A nanobody against dipeptidase E, side chain by side chain

A tryptophan stood out in this site on Actinomycetes dipeptidase E, sitting on a helix next to glycine-rich loops. Nothing here was measured in a laboratory: the structures were predicted, and each effect was judged from the modelled interface.

The target sequence was: MNGRVFLAGGGGPEDSQPLDVEFARAVGGGPLSYWPVAMEPDRHAECQAWIHQVFDPLGVRDIRMWTGEEELSLPDYRGIYIGGGNTYRLLSLVRRWGLLEPLRAYVAAGGVVLGGSAGAALLGADINTVAHLDRNDVKLTETGGADLAAGHGIFVHHRDSDLPREMVWAATYHRPVLALTERANVIVSGNAVTAVGPEPALVVTPGGRRKLAPGTTSYAGSPA

The starting nanobody was: QVQLQESGGGLVQPGGSLRLSCAASGFTFSDYPMYWVRQAPEKGLEWVSTISPDDGSTYYKDSVKGRFTVSRDNAKNTLYLQMNSLKPEDAAQYYCARPRDRSDSGFYRGQGTQVTVSS

Folding the sequences together gives this model.
């Protein structure tokens, strides 16, 4: 697997700038496929303006919005950006259009994908990591994610008080957790997880947590 | 609390000029990139320009580049947009903006100021 998965725990552009710069470098001038579908349709025009203010200054100006209303061919794009909002809404649309396997194939073929907040959770093992944050108004029962984060469940908007929940999750689902504050950002390539700062990421197992300091890499997945 | 108040809109003929202002309060203005966005009646919100806090670098949507100039006065907590060679397609409600975070991908913005270009 030679693609890269960029994960932001939340926050604004000022909180993820090193991640956004690396992603923009990989995407170049685009085209970038932008998925604002975690937000309701009446927000999509504002979301498009928002993504341009982040990426136009970084040289990514060909940004094409996918609204969940048409089929999407992922290989046509130099990168994919999956935005925040309600994660259950996001996954329900991704599943409706059958995009989980195409995402996995896209990354396996060298593609780059950034997920922020809900988008980050989607790229992990299962979106049930956001059950304390998001309402499941669409009543989605199959919550498996793209599983593109080296086997991790992804907890976004992490606070210290979430650690017991994260440890229980890891014990229950037999998967490690990447817990990301609103200022923590990581890049995953194969089994390598690199923290890009500005705050450390956390790797959480049933036995505890370990900080992954900015600029360091952790290698996931000891063989069983 | 973030507060933004736009002013300076009005009616102009094609080819005319306007200068918009935005008074900012409730945050450390000089630390943040600032933005102009606009909304026409049948279009969604559209990014227009950015000015960086660090080196004052400016960025523009291609359709306004060379006609619009964004600037800021950090001592007055004020953002400006000089609009020259106005076209009918520039008519919109203009907003001064500071981005919100990626969890909802929105903006803090004021009430806006209307720019109308006569046909």
């Amino acid at each position: 697997m030679n693609g890269r998965v960029f994960l932001a725990g939340g926050g604004g552009p000022e909180d993820s700038q090193p991640l956004d710069v690396e992603f923009a470098r990989a995407v170049g001038g685009g085209p970038l496929s932008y998925w604002p579908v975690a937000m309701e349709p009446d927000r999509h025009a504002e979301c498009q303006a928002w993504i341009h203010q982040v990426f136009d200054p970084l040289g990514v100006r060909d940004i094409r919005m996918w609204t969940g209303e048409e089929e999407l061919s992922l290989p046509d794009y130099r990168g994919i950006y999956i935005g925040g909002g309600n994660t259950y809404r996001l996954l329900s649309l991704v599943r409706r259009w059958g995009l989980l396997e195409p995402l996995r194939a896209y990354v396996a073929a060298g593609g780059v994908v950034l997920g922020g907040s809900a988008g980050a959770a989607l790229l992990g093992a299962d979106i049930n990591t956001v059950a304390h944050l998001d309402r499941n108004d669409v009543k989605l029962t199959e919550t498996g994610g793209a599983d593109l984060a080296a086997g991790h469940g992804i907890f976004v908007h992490h606070r210290d008080s979430d650690l017991p929940r994260e440890m229980v999750w890891a014990a229950t689902y037999h998967r490690p957790v990447l817990a990301l504050t609103e200022r923590a950002n990581v890049i995953v390539s194969g089994n390598a997880v690199t923290a890009v700062g500005p705050e450390p990421a956390l790797v959480v197992t049933p036995g505890g947590r370990r900080k992954l300091a900015p600029g360091t890499t952790s290698y996931a997945g000891s063989p069983a | 609390q973030v507060q933004l108040q736009e002013s300076g809109g009005g009616l102009v003929q094609p080819g005319g000029s306007l200068r918009l202002s935005c008074a900012a309060s409730g945050f450390t203005f000089s630390d943040y990139p600032m933005y102009w966005v606009r909304q026409a009646p049948e279009k969604g919100l559209e990014w227009v320009s950015t000015i960086s806090p660090d080196d004052g670098s400016t960025y523009y949507k291609d359709s306004v580049k060379g006609r619009f100039t964004v600037s800021r006065d950090n001592a007055k907590n004020t953002l400006y947009l000089q609009m020259n060679s106005l076209k009918p397609e520039d008519a919109a409600q203009y907003y001064c903006a500071r981005p919100r975070d990626r969890s909802d991908s929105g903006f803090y913005r004021g009430q806006g100021t209307q720019v109308t270009v006569s046909s």

Numbering ran sequentially along each chain, without an antibody scheme. The tryptophan was the target's Trp50, and the nanobody's CDR3 loop lay against it. Each variant was compared with the baseline, the best design up to that point.

We begin in CDR3, with arginine in place of Asp101, which had rested on the target's Gly11, near the like charge of Glu182. This variant was predicted to bind better and became the baseline. Arginine kept the glycine contact and formed a salt bridge with Glu182, so the gain probably came from turning repulsion into attraction.

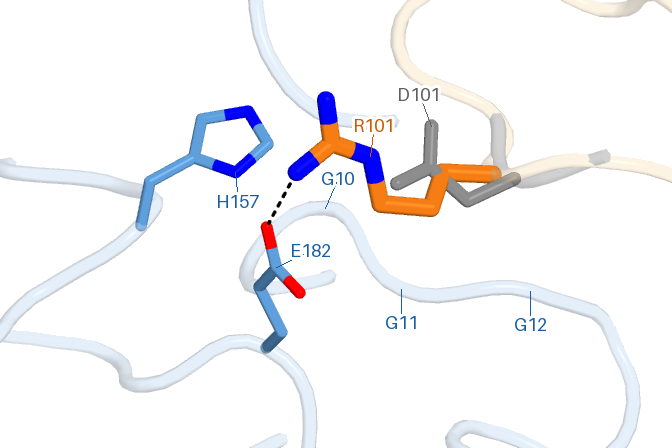
Arginine (orange) in place of Asp101 (gray), with target Gly11 and Glu182 in blue. Throughout, dashed lines are the polar contacts of just the one model drawn; the text follows the consensus of the predictions, so the two can differ.

Next came methionine in place of Ser105 and asparagine in place of Gly106. The serine had sat against the target's Cys47 and Trp50, while the glycine grazed its Arg43, Glu46 and Trp50. The pair was predicted to bind far worse. No reliable pose emerged, though crowding by either larger residue was plausible.

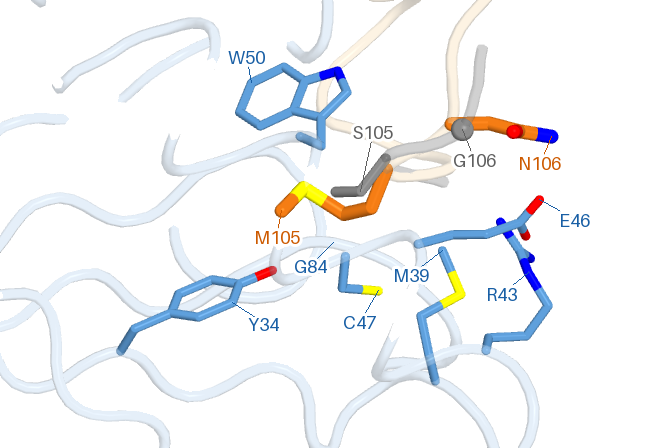
Methionine in place of Ser105 and asparagine in place of Gly106, near target Cys47 and Trp50.

Another variant combined arginine in place of that same Gly106 with methionine in place of Asp104, whose backbone had hydrogen-bonded to the target's Arg43. Predicted binding was far worse. The model could not place the nanobody with confidence, and neither mutation could be singled out.

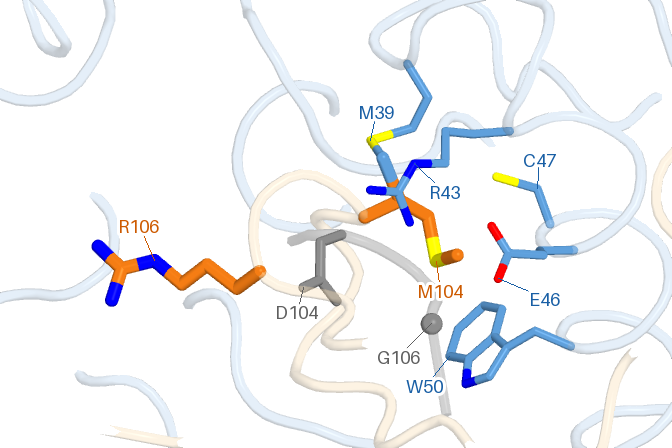
Methionine in place of Asp104 and arginine in place of Gly106, near target Arg43 and Glu46.

In CDR1 and CDR2 came asparagine in place of Tyr32 and phenylalanine in place of Tyr59. The tyrosines had touched the target's Glu14 and Pro57, respectively. Together the mutations were predicted to improve binding, and both were carried forward. Phe59 stayed on the proline, while Asn32 made no lasting contact. Elsewhere, the binder's Asp104 gained a salt bridge to target Arg43, and its Arg102 lost a hydrogen bond to target Ser16. The bridge may have helped, but the contacts did not show which mutation mattered.

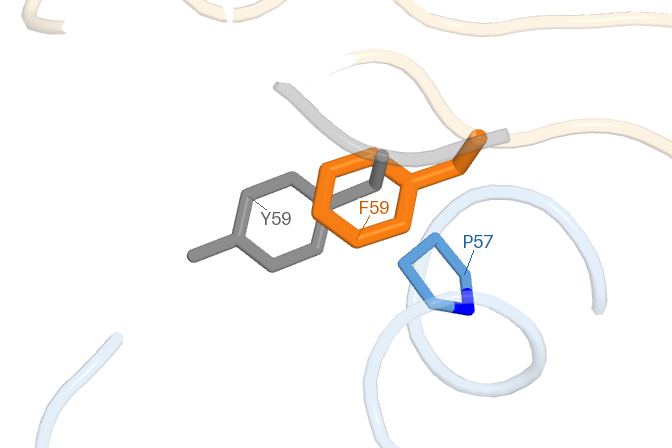
Phenylalanine in place of Tyr59, beside target Pro57.

Back at the pair lying against the target's Trp50, a variant carried aspartate in place of Ser105 and alanine in place of Gly106. It was predicted to bind far worse, and its pose was uncertain. Burying a charge could have been costly, as could adding even a methyl group to the glycine.

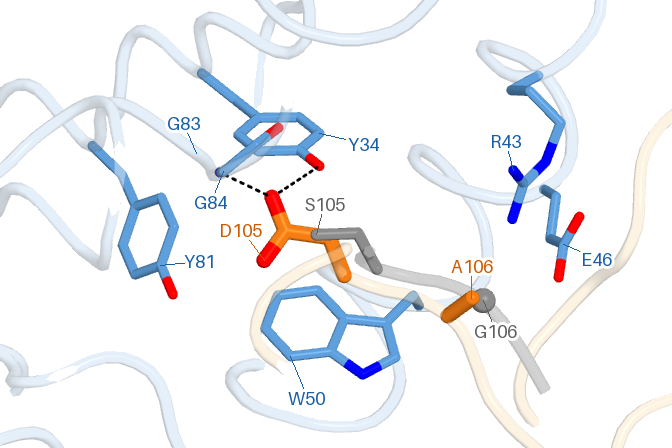
Aspartate in place of Ser105 and alanine in place of Gly106, near target Glu46 and Trp50.

Tyrosine in place of Pro99 arrived with glutamine in place of Ser103. The proline had leaned on the target's Pro13 and Gln53, and the serine had shared a backbone hydrogen bond with its Gly85. The prediction was for much worse binding, with no dependable structure. Added bulk at either position may have distorted the loop.

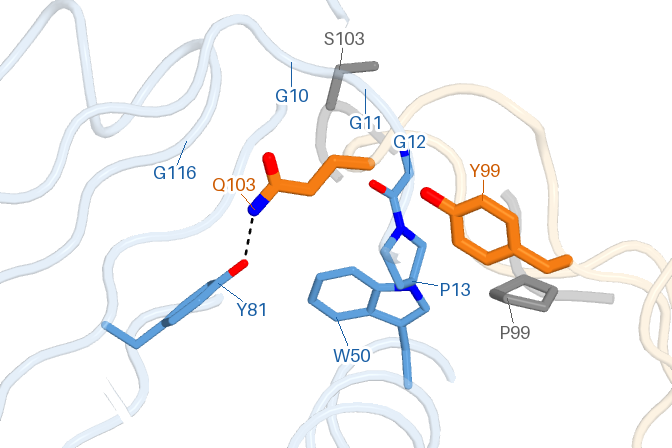
Tyrosine in place of Pro99 and glutamine in place of Ser103, near target Pro13 and Trp50.

Then came tyrosine in place of Phe59, on target Pro57, and asparagine in place of Ser105, on target Cys47 and Trp50. This combination was predicted to bind far worse. Those contacts survived, and Asn105 added a hydrogen bond to the target's Gly84 backbone. However, the binder's Arg102 lost a hydrogen bond to target Gly11, and its Asp104 lost the salt bridge. Since earlier baselines had carried Tyr59, the likelier cause was asparagine nudging the loop.

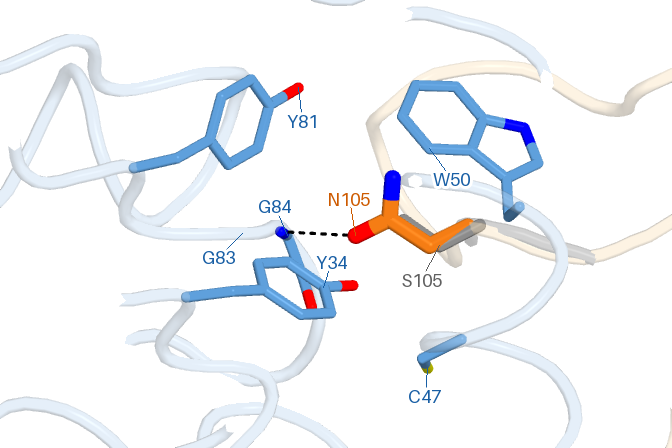
Asparagine in place of Ser105, among target Cys47, Trp50 and Gly84.

Histidine in place of Tyr35, a CDR1 residue hydrogen-bonded to target Gln53, was paired with alanine in place of Ser105, again on target Cys47 and Trp50. Predicted to bind better, this became the baseline. Histidine preserved the bond to Gln53. Alanine kept the packing, and its backbone bonded to target Arg43 as that of binder Asp104 let go. A small nonpolar group plausibly suited the cysteine and tryptophan, although histidine may have contributed too.

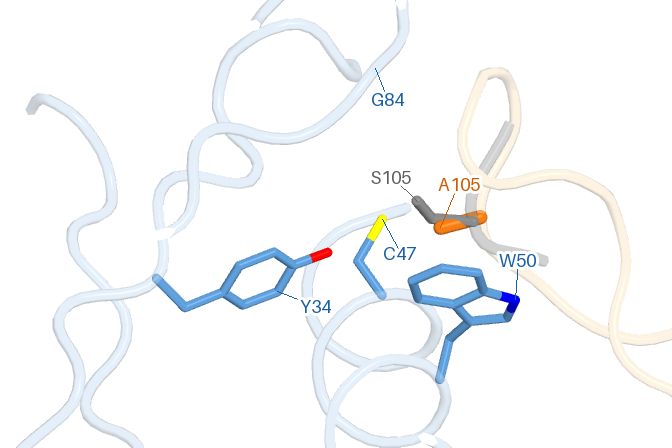
Alanine in place of Ser105, beside target Cys47 and Trp50.

The next variant had tyrosine in place of Arg101 and glutamate in place of Arg102. The arginines had formed salt bridges with the target's Glu182 and Asp20, respectively. It was predicted to bind far worse. No trustworthy pose was found, but losing both positive charges and bringing an acid toward Asp20 offered a likely explanation.

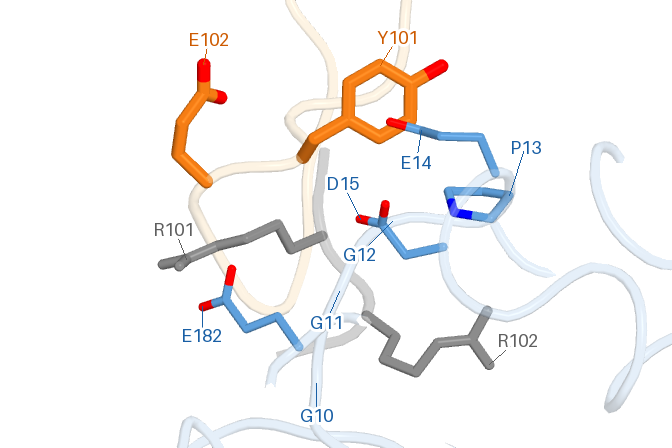
Tyrosine in place of Arg101 and glutamate in place of Arg102, laid onto the earlier pose near target Gly11 and Glu182.

Leucine in place of Arg101, the partner of target Glu182, came with serine in place of Gly106, which had brushed the target's helix. Computed binding was much worse, and the placement was unresolved. Leucine could not make a salt bridge, and serine may have lacked room.

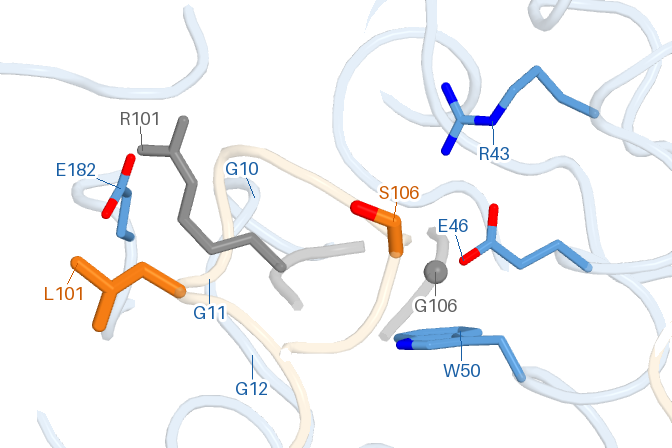
Leucine in place of Arg101 and serine in place of Gly106, laid onto the earlier pose near target Glu182 and Trp50.

Histidine in place of Pro99 altered only the residue resting on the target's Pro13 and Gln53. The nanobody was predicted to bind far worse and had no convincing pose. The larger ring may not have fitted, or the loop may have missed proline's stiffness.

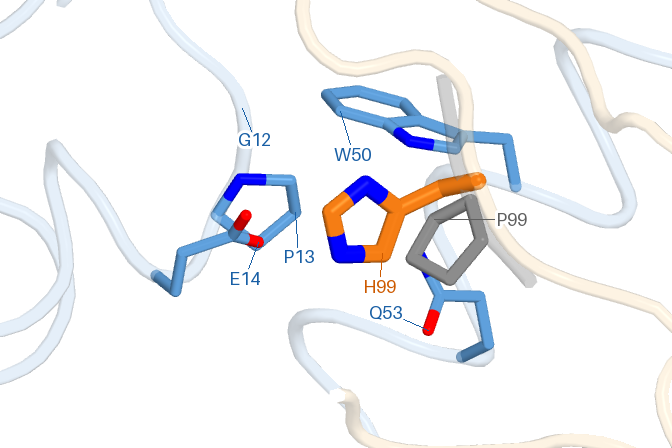
Histidine in place of Pro99, near target Pro13 and Gln53.

Tyrosine in place of Phe59 appeared again, now with lysine in place of Arg101, changing the partners of target Pro57 and Glu182. Predicted binding was about the same, so the baseline stood. Tyrosine covered the proline and lysine kept the salt bridge, suggesting that an aromatic ring and a positive charge were the relevant features.

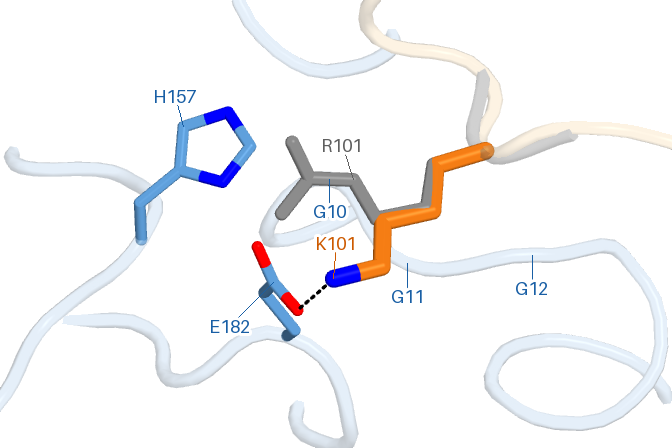
Lysine in place of Arg101, beside target Gly11, Gly12 and Glu182.

Now consider glutamine in place of Arg102. Besides pairing with the target's Asp20, this arginine had lain against its Gly10, Trp50 and Gly116 and hydrogen-bonded to its Gly11, Tyr81 and Gly84. The variant was predicted to bind far worse. Glutamine retained much of the hydrogen bonding but lost the salt bridge and the Gly116 contact. This pocket apparently needed arginine's charge and reach.

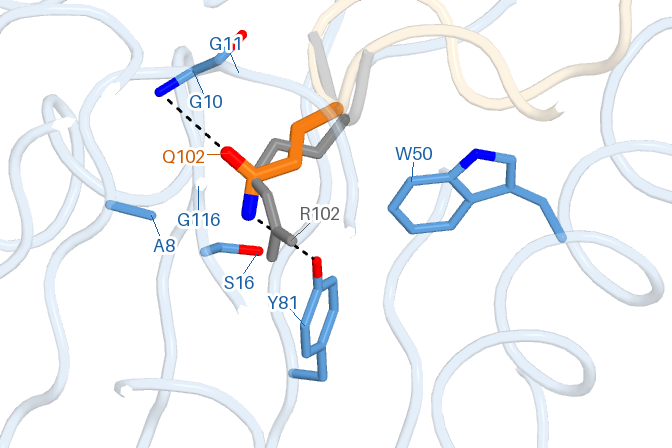
Glutamine in place of Arg102, among target Gly10, Trp50, Tyr81 and Gly116.

Tyrosine in place of Gly106 changed a residue that had only skimmed the target's Arg43, Glu46 and Trp50. Much worse binding was predicted, without a credible pose. This time the glycine was changed alone, and its faint contacts probably concealed a tight space or a backbone turn that other residues made poorly.

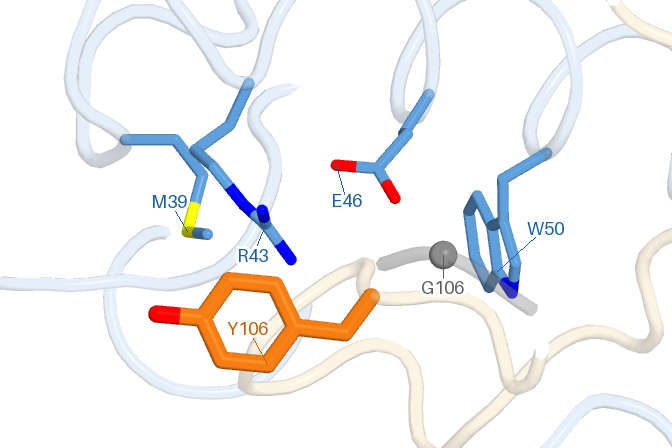
Tyrosine in place of Gly106, near target Arg43, Glu46 and Trp50.

Leucine went in place of both His35 and Phe107. The histidine had hydrogen-bonded to target Gln53, and the phenylalanine had covered target Ala49, Trp50 and Gln53. This variant was predicted to bind worse. Leu35 touched the glutamine without bonding to it, and Leu107 kept only a backbone hydrogen bond to target Glu46. A new salt bridge from binder Arg109 to that glutamate apparently could not offset the losses.

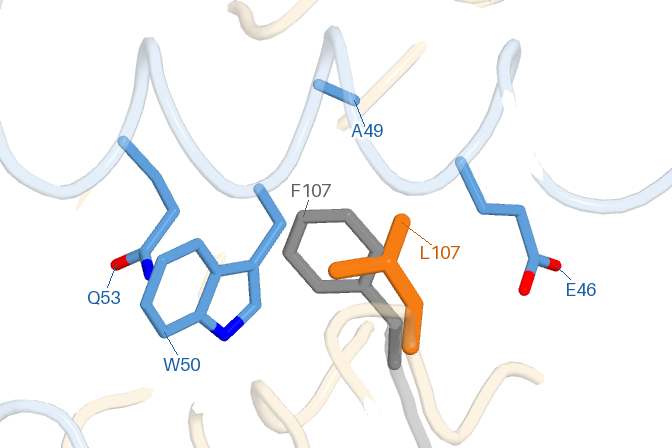
Leucine in place of Phe107, beside target Ala49, Trp50 and Gln53.

Alanine in place of Pro99, on target Pro13 and Gln53, was joined by serine in place of Ala105, on target Cys47 and Trp50. Predicted binding hardly changed, and the baseline was retained. Ala99 touched only Pro13, Ser105 kept the packing, and the binder's Arg102 regained its bond to target Ser16. Small residues seemed acceptable at both positions, so proline's stiffness looked dispensable.

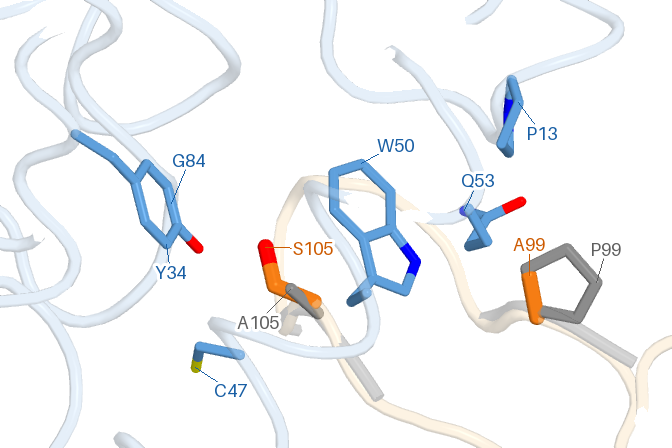
Alanine in place of Pro99 and serine in place of Ala105, near target Pro13, Cys47 and Trp50.

Tyrosine in place of Pro99 was also tried alone, at the same contact with target Pro13 and Gln53. It was predicted to bind far worse, and no firm pose resulted. With alanine tolerated and histidine not, size was the most consistent explanation.

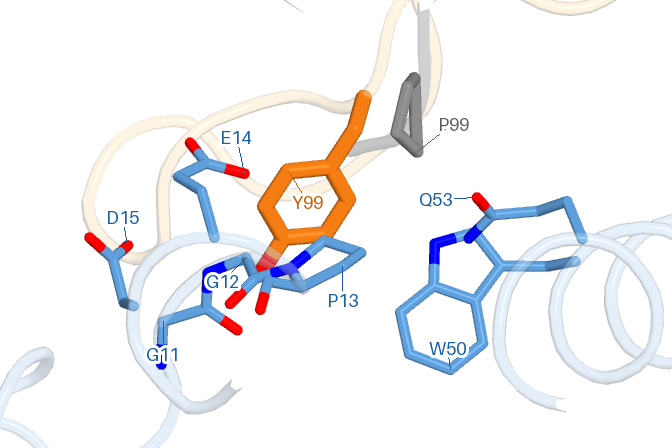
Tyrosine in place of Pro99, laid onto the earlier pose near target Pro13 and Gln53.

The best design overall carried Asn32, His35, Phe59, Arg101 and Ala105. Its interface was modelled with confidence, and it was predicted to bind far better than the start.

Its sequence was: QVQLQESGGGLVQPGGSLRLSCAASGFTFSDNPMHWVRQAPEKGLEWVSTISPDDGSTFYKDSVKGRFTVSRDNAKNTLYLQMNSLKPEDAAQYYCARPRRRSDAGFYRGQGTQVTVSS

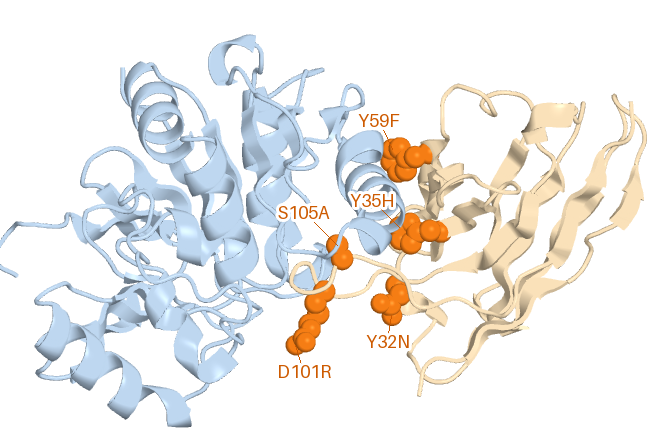
The whole final complex, with the target pale blue, the nanobody pale orange and side chains differing from the start as orange spheres.

So what did this target want? The predictions favored a CDR3 that met the target's acids with positive charges: Arg102 for target Asp20, and arginine or lysine at 101 for target Glu182. Around the target's Trp50 they favored alanine or serine at binder position 105, glycine at 106 and probably phenylalanine at 107. Proline or alanine suited position 99. With less direct support, they favored a hydrogen-bonding ring at 35 for target Gln53, and accepted phenylalanine or tyrosine at 59 for target Pro57. They argued against removing the charge at 102, leaving an acid at 101, or adding bulk at 99, 106 and probably 105.